Researcher: How can a binder cover exposed hydrophobic side chains while also satisfying the charged groups around them? That is the problem at this largely strand-built site on lipoate--protein ligase from Halobacteria.

The target sequence is: MHDSATLKVPNGKLLEVEVTYDERVTDVRVTGDFFLDPPESHAALETALEGHPTDVSRATLVEAIQGVDATLIGFDAGHLADATLEAIQ

The starting design, a 69-residue minibinder, is: SLYLESFEVARAVLREKLERFAEYNSDLDKIREALIELGPILFPGMSDEAIERAVDEAIEEYRRERRSQ

Predicted complex (target, then binder):
Amino acid sequence: MHDSATLKVPNGKLLEVEVTYDERVTDVRVTGDFFLDPPESHAALETALEGHPTDVSRATLVEAIQGVDATLIGFDAGHLADATLEAIQ
Amino acid sequence: SLYLESFEVARAVLREKLERFAEYNSDLDKIREALIELGPILFPGMSDEAIERAVDEAIEEYRRERRSQ
């Protein structure tokens, strides 16, 4: 299955999550109007969202995102978790 | 020795971040916005006014260097 969701964060910025999944999330792509510090953390951020069952909780996703050693600029872990869960639906 | 928290240190660090962000997105208005958000996280003891000034000076330096090439 391939699905996506777009979430509009405060101040009108867009966050888009595209997921590939069967019984588990196998590939995640995160795009949008944001920056990461350091920028190399983009792949680690996507990887943190992969490998979860499709019934993963919001709290589990937030914890995984917060485990990435990066500063999120333009969105927070809750925004990304919400967008990811919406894309899995 | 003492650590130094100064405007010049903040400007130098923000200039380095600017160059890294520019590798991924050349839109300086968006980069400025990102640096304004990042500044208080990196330098919580600096005023918003000082951070904005440090960001603008880092951008001016970046533009000057691009023109001299």

Modeller: It calls for matching both shape and charge. All structures and binding changes discussed here come from computation, not measurement.

Researcher: What does p.Glu33Asp + p.Glu37Arg + p.Leu38Gln do in the binder's second helix?

Modeller: It ranks far lower than the start, with no reliable pose. Originally, binder Glu33 pairs with target Lys13, Glu37 contacts target Ile73 and Gly74, and Leu38 rests against target Asp37, Thr71 and Ile73. Shortening, charge reversal and added polarity could each contribute.

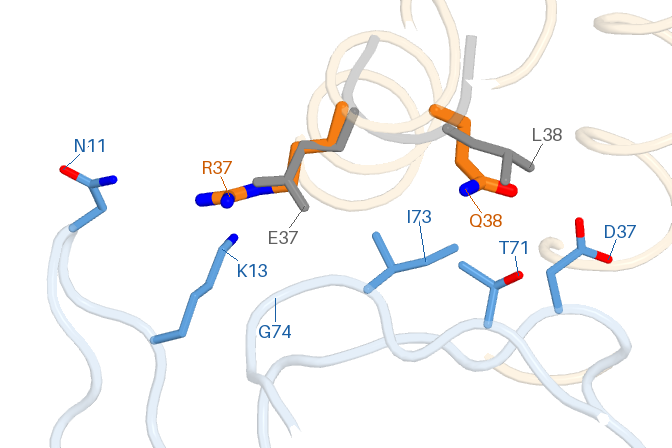
p.Glu37Arg + p.Leu38Gln, with old side chains gray and new ones orange, near target Asp37, Thr71 and Ile73 in blue. Each close-up shows one of several predicted models, with close polar atoms joined by dashes; only those that persist from model to model count as bonds in the text.

Researcher: And p.Asn25Asp + p.Ile31Leu + p.Ala34Val?

Modeller: The calculation strongly disfavors it and cannot place the binder confidently. All three original residues, in the loop and second helix, touch target Phe35, so their replacements may disturb the fit around that ring.

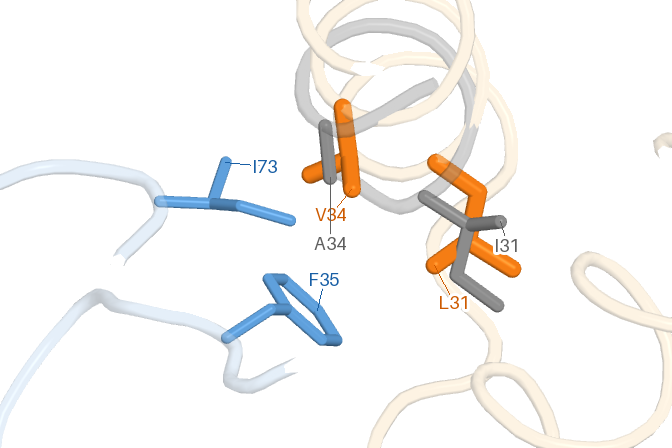
p.Ile31Leu + p.Ala34Val near target Phe35 and Ile73.

Researcher: What about p.Glu5Ser + p.Ser6Asn + p.Ser68Ala?

Modeller: These are predicted to be tolerated, without gain. None of these positions, in the first and third helices, steadily contacts the target before or after.

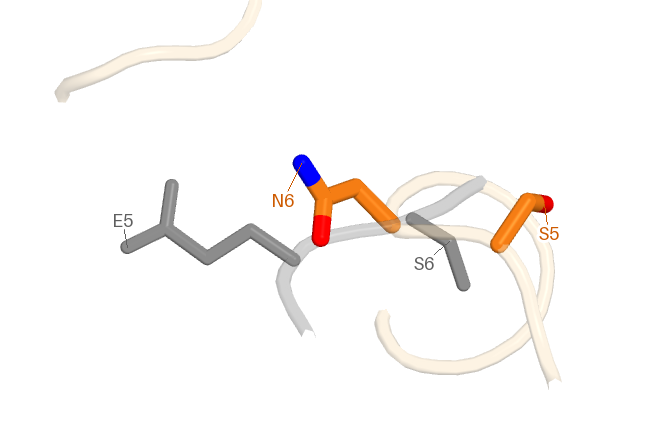
p.Glu5Ser + p.Ser6Asn, with the old binder overlaid on the new pose and no target residue nearby.

Researcher: And p.Glu5Ser + p.Arg15Leu + p.Met46Leu?

Modeller: The ranking is essentially unchanged. These first-helix and loop positions also lack lasting target contacts, so the start remains the best design so far.

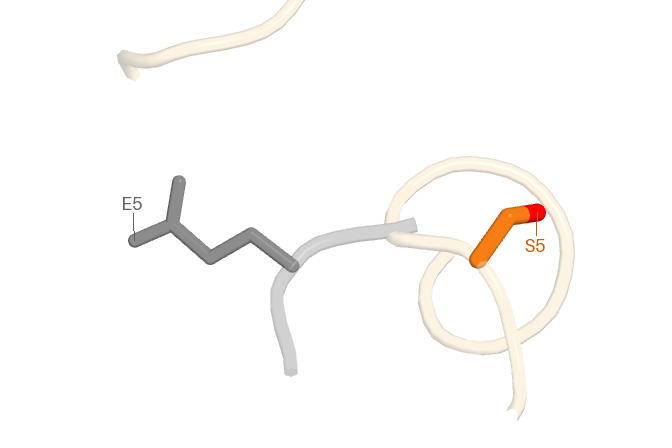
p.Glu5Ser, away from the target, with the old binder overlaid on the new pose.

Researcher: How does p.Arg20Asp fare in the first helix?

Modeller: It ranks lower. Binder Arg20 lies against target Pro39 and forms a salt bridge with target Glu40. Aspartate keeps the proline contact but loses the bridge, which probably explains the drop.

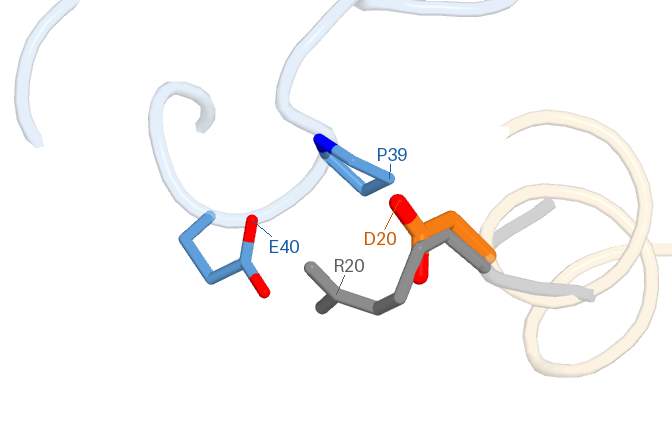
p.Arg20Asp beside target Pro39 and Glu40.

Researcher: What happens with p.Lys30Leu + p.Ile31Arg + p.Glu33Ala?

Modeller: It is predicted to be very damaging, and the pose becomes uncertain. It removes the second helix's salt-bridge partners for target Asp33 and Lys13, and puts a charge where isoleucine met target Phe35. Their separate costs are unknown.

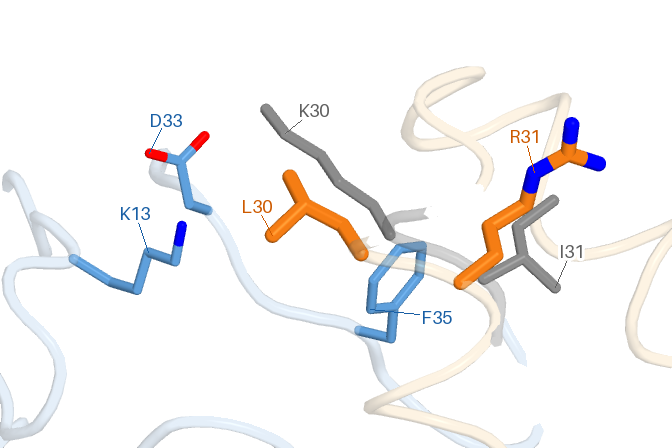
p.Lys30Leu + p.Ile31Arg near target Lys13, Asp33 and Phe35.

Researcher: And p.Tyr24Ala + p.Ala34Leu + p.Leu38Met?

Modeller: This variant ranks far worse, without a dependable pose. The binder loses the ring that covered target Pro39, gains bulk beside target Phe35 and swaps its branched Leu38 for a more flexible chain. Any of these could spoil the fit.

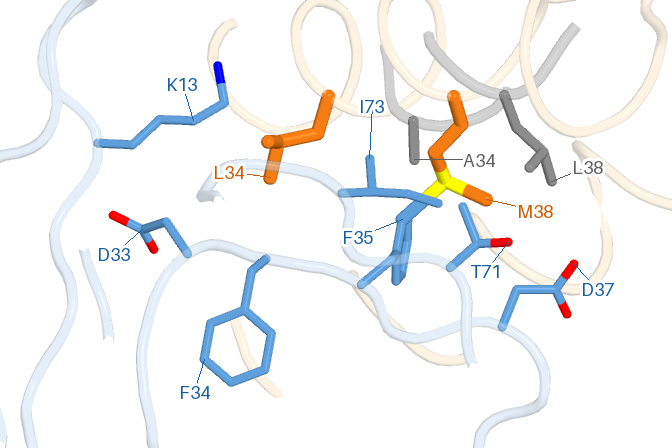
p.Ala34Leu + p.Leu38Met near target Phe35, Asp37, Thr71 and Ile73.

Researcher: What does p.Lys30Pro do?

Modeller: It ranks about level and is not carried forward. Proline still touches target Phe35 but gives up the salt bridge to target Asp33, suggesting that this bridge is dispensable.

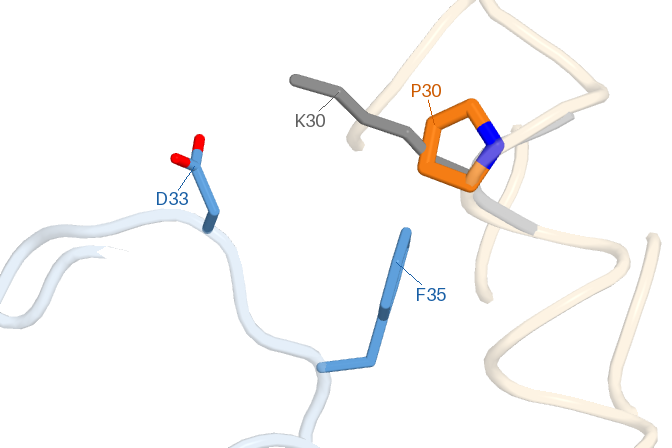
p.Lys30Pro beside target Asp33 and Phe35.

Researcher: And p.Lys17Glu, in the first helix?

Modeller: That is heavily disfavored by the calculation, with no convincing pose. Binder Lys17 leans on target Asp37 and forms a salt bridge with it. Glutamate would bring two negative charges together, probably turning attraction into repulsion.

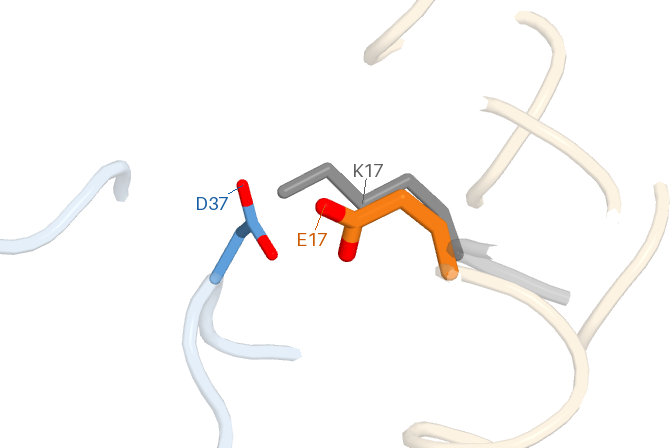
p.Lys17Glu beside target Asp37.

Researcher: How about p.Phe21Tyr + p.Glu33Ser + p.Glu37Asp?

Modeller: It ranks much lower. The tyrosine, in the first helix, gains a hydrogen bond to target Asp37 but loses target Ile73. Both shortened side chains only graze the target, while binder Arg20 and Leu38 lose target Pro39 and Thr71, respectively. One hydrogen bond apparently cannot offset this loosening.

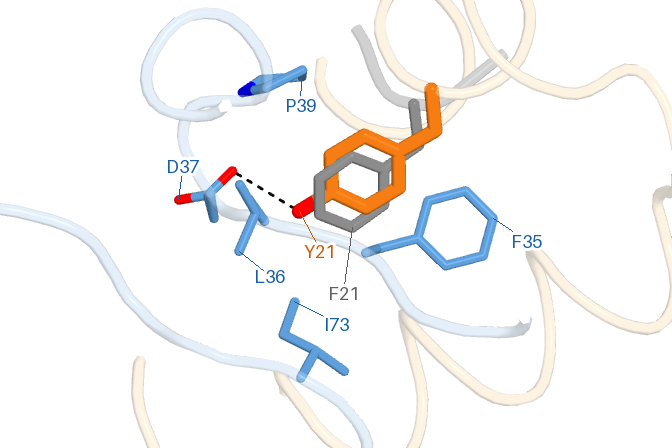
p.Phe21Tyr among target Phe35, Asp37, Pro39 and Ile73.

Researcher: And p.Phe21Trp?

Modeller: It ranks higher and becomes the best design so far. Like phenylalanine, tryptophan contacts target Phe35 and Pro39, but it trades target Asp37 and Ile73 for packing and a backbone hydrogen bond with target Leu36. Indole combines a broad hydrophobic face with an NH donor, which plausibly outweighs the loss of binder Glu37's hydrogen bond to the target Gly74 backbone.

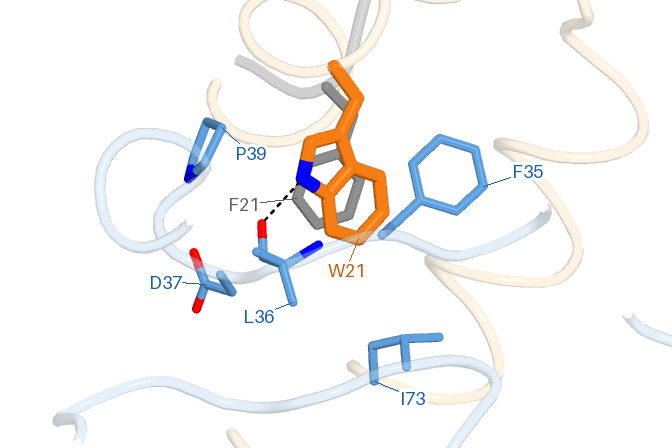
p.Phe21Trp among target Phe35, Leu36 and Pro39.

Researcher: With binder Trp21 in place, what does p.Glu37Arg do?

Modeller: The variant ranks worse. Both glutamate and arginine lie against target Ile73, so the contacts do not explain the decline.

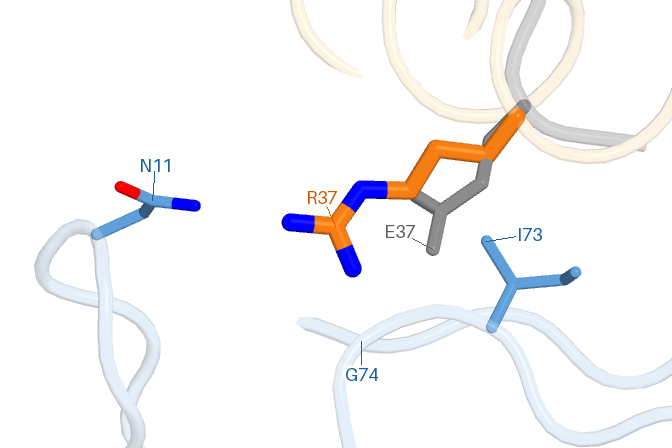
p.Glu37Arg near target Asn11, Ile73 and Gly74.

Researcher: And p.Arg20Gln + p.Tyr24His + p.Glu33Val?

Modeller: Together they are predicted to be damaging. Glutamine keeps touching target Pro39, but histidine and valine make no stable contact, and the salt bridges to target Glu40 and Lys13 disappear. This fits the earlier cost of replacing binder Arg20, although the blame may be shared.

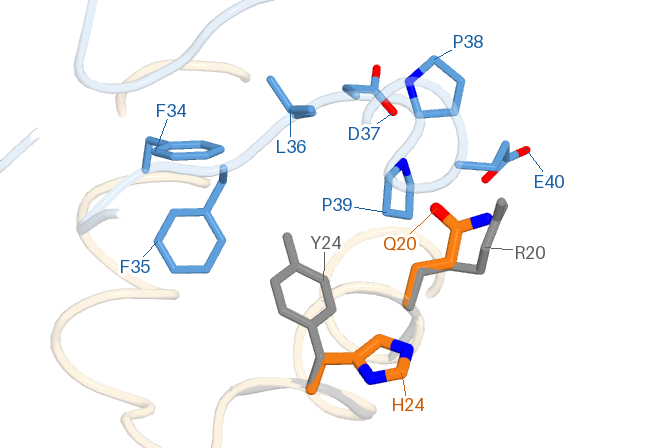
p.Arg20Gln + p.Tyr24His near target Pro39 and Glu40.

Researcher: What about p.Ala34Phe?

Modeller: It ranks far lower, and no trustworthy pose emerges. Binder Ala34 sets just a methyl group against target Phe35, and there is probably no room for a ring. Crowding would also fit the variants carrying valine or leucine here, though those include other substitutions.

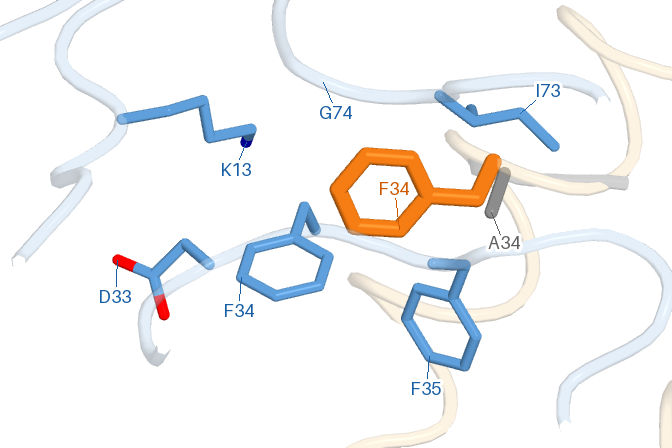
p.Ala34Phe near target Lys13, Phe35 and Ile73.

Researcher: How does p.Asn25Gln fare in the loop?

Modeller: It is predicted to be neutral and is not retained. The longer amide touches target Phe35 as asparagine does, adding no new partner.

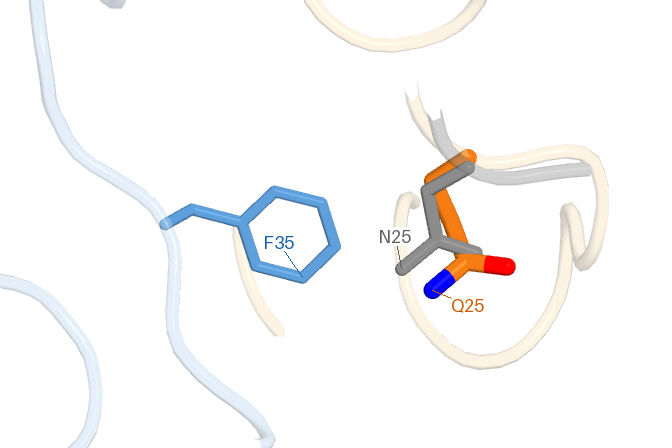
p.Asn25Gln beside target Phe35.

Researcher: And p.Val9Asn + p.Asn25Tyr + p.Pro40Lys?

Modeller: The calculation favors it, so all three join Trp21 in the best design so far. Binder Tyr25 keeps target Phe35, reaches target Pro39 and hydrogen-bonds to the target Leu36 backbone, although binder Leu38 loses target Ile73. Binder positions 9 and 40, in the first and second helices, make no steady target contact either way. Tyrosine's ring and hydroxyl are thus a plausible explanation, but no variant isolates that substitution.

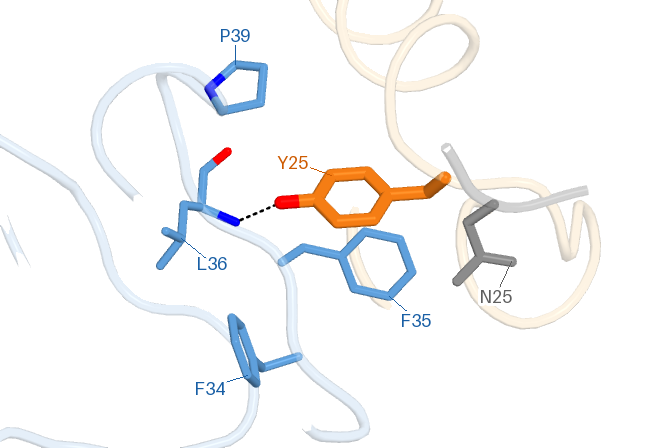
p.Asn25Tyr near target Phe35, Leu36 and Pro39.

Researcher: What happens with p.Lys17Phe + p.Arg20Glu + p.Glu37Pro?

Modeller: It is predicted to be severely damaging, leaving the binder's placement uncertain. The positive partners of target Asp37 and Glu40 are both gone, and proline may distort the second helix where it meets target Ile73.

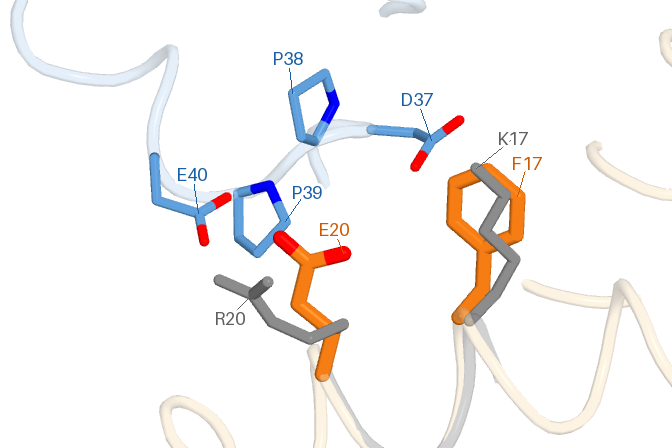
p.Lys17Phe + p.Arg20Glu, overlaid on the earlier design's pose, near target Asp37, Pro39 and Glu40.

Researcher: And p.Leu38Ala?

Modeller: That ranks far worse. Leucine reaches target Asp37 and Thr71, whereas alanine merely brushes target Ile73. Binder Trp21 picks up a contact with that isoleucine, but this apparently cannot replace the lost packing.

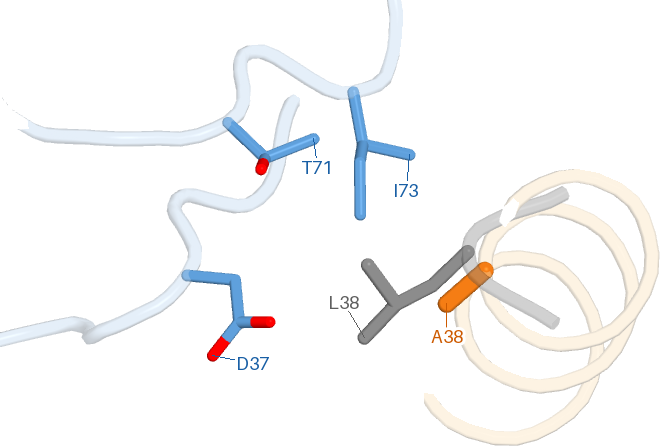
p.Leu38Ala near target Asp37, Thr71 and Ile73.

Researcher: Which design is best overall?

Modeller: The one carrying p.Val9Asn + p.Phe21Trp + p.Asn25Tyr + p.Pro40Lys. It ranks far higher than the start, and its interface is predicted with confidence.

Its sequence is: SLYLESFENARAVLREKLERWAEYYSDLDKIREALIELGKILFPGMSDEAIERAVDEAIEEYRRERRSQ

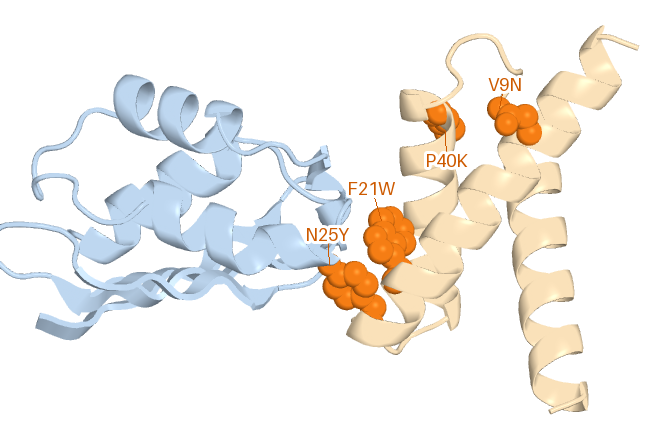
The final complex, with the target pale blue, the binder pale orange and side chains that differ from the start as orange spheres.

Researcher: What does this target want from a binder?

Modeller: The predictions favor aromatic side chains that can also donate hydrogen bonds. Binder Trp21 and, less certainly, Tyr25 suit the site, covering target Phe35 and Pro39 while bonding to the target Leu36 backbone. Around them, the binder does best with a small residue at 34, leucine's hydrophobic bulk at 38, and positive charges at 17 and 20 facing target Asp37 and Glu40.

Binder Tyr24 and Ile31 add packing and Glu33 pairs with target Lys13, though these are only changed in combination. Binder position 30 can do without its charge. The calculations argue against acids at binder positions 17 or 20, bulk at 34, arginine in place of Glu37, and trimming Leu38 to alanine.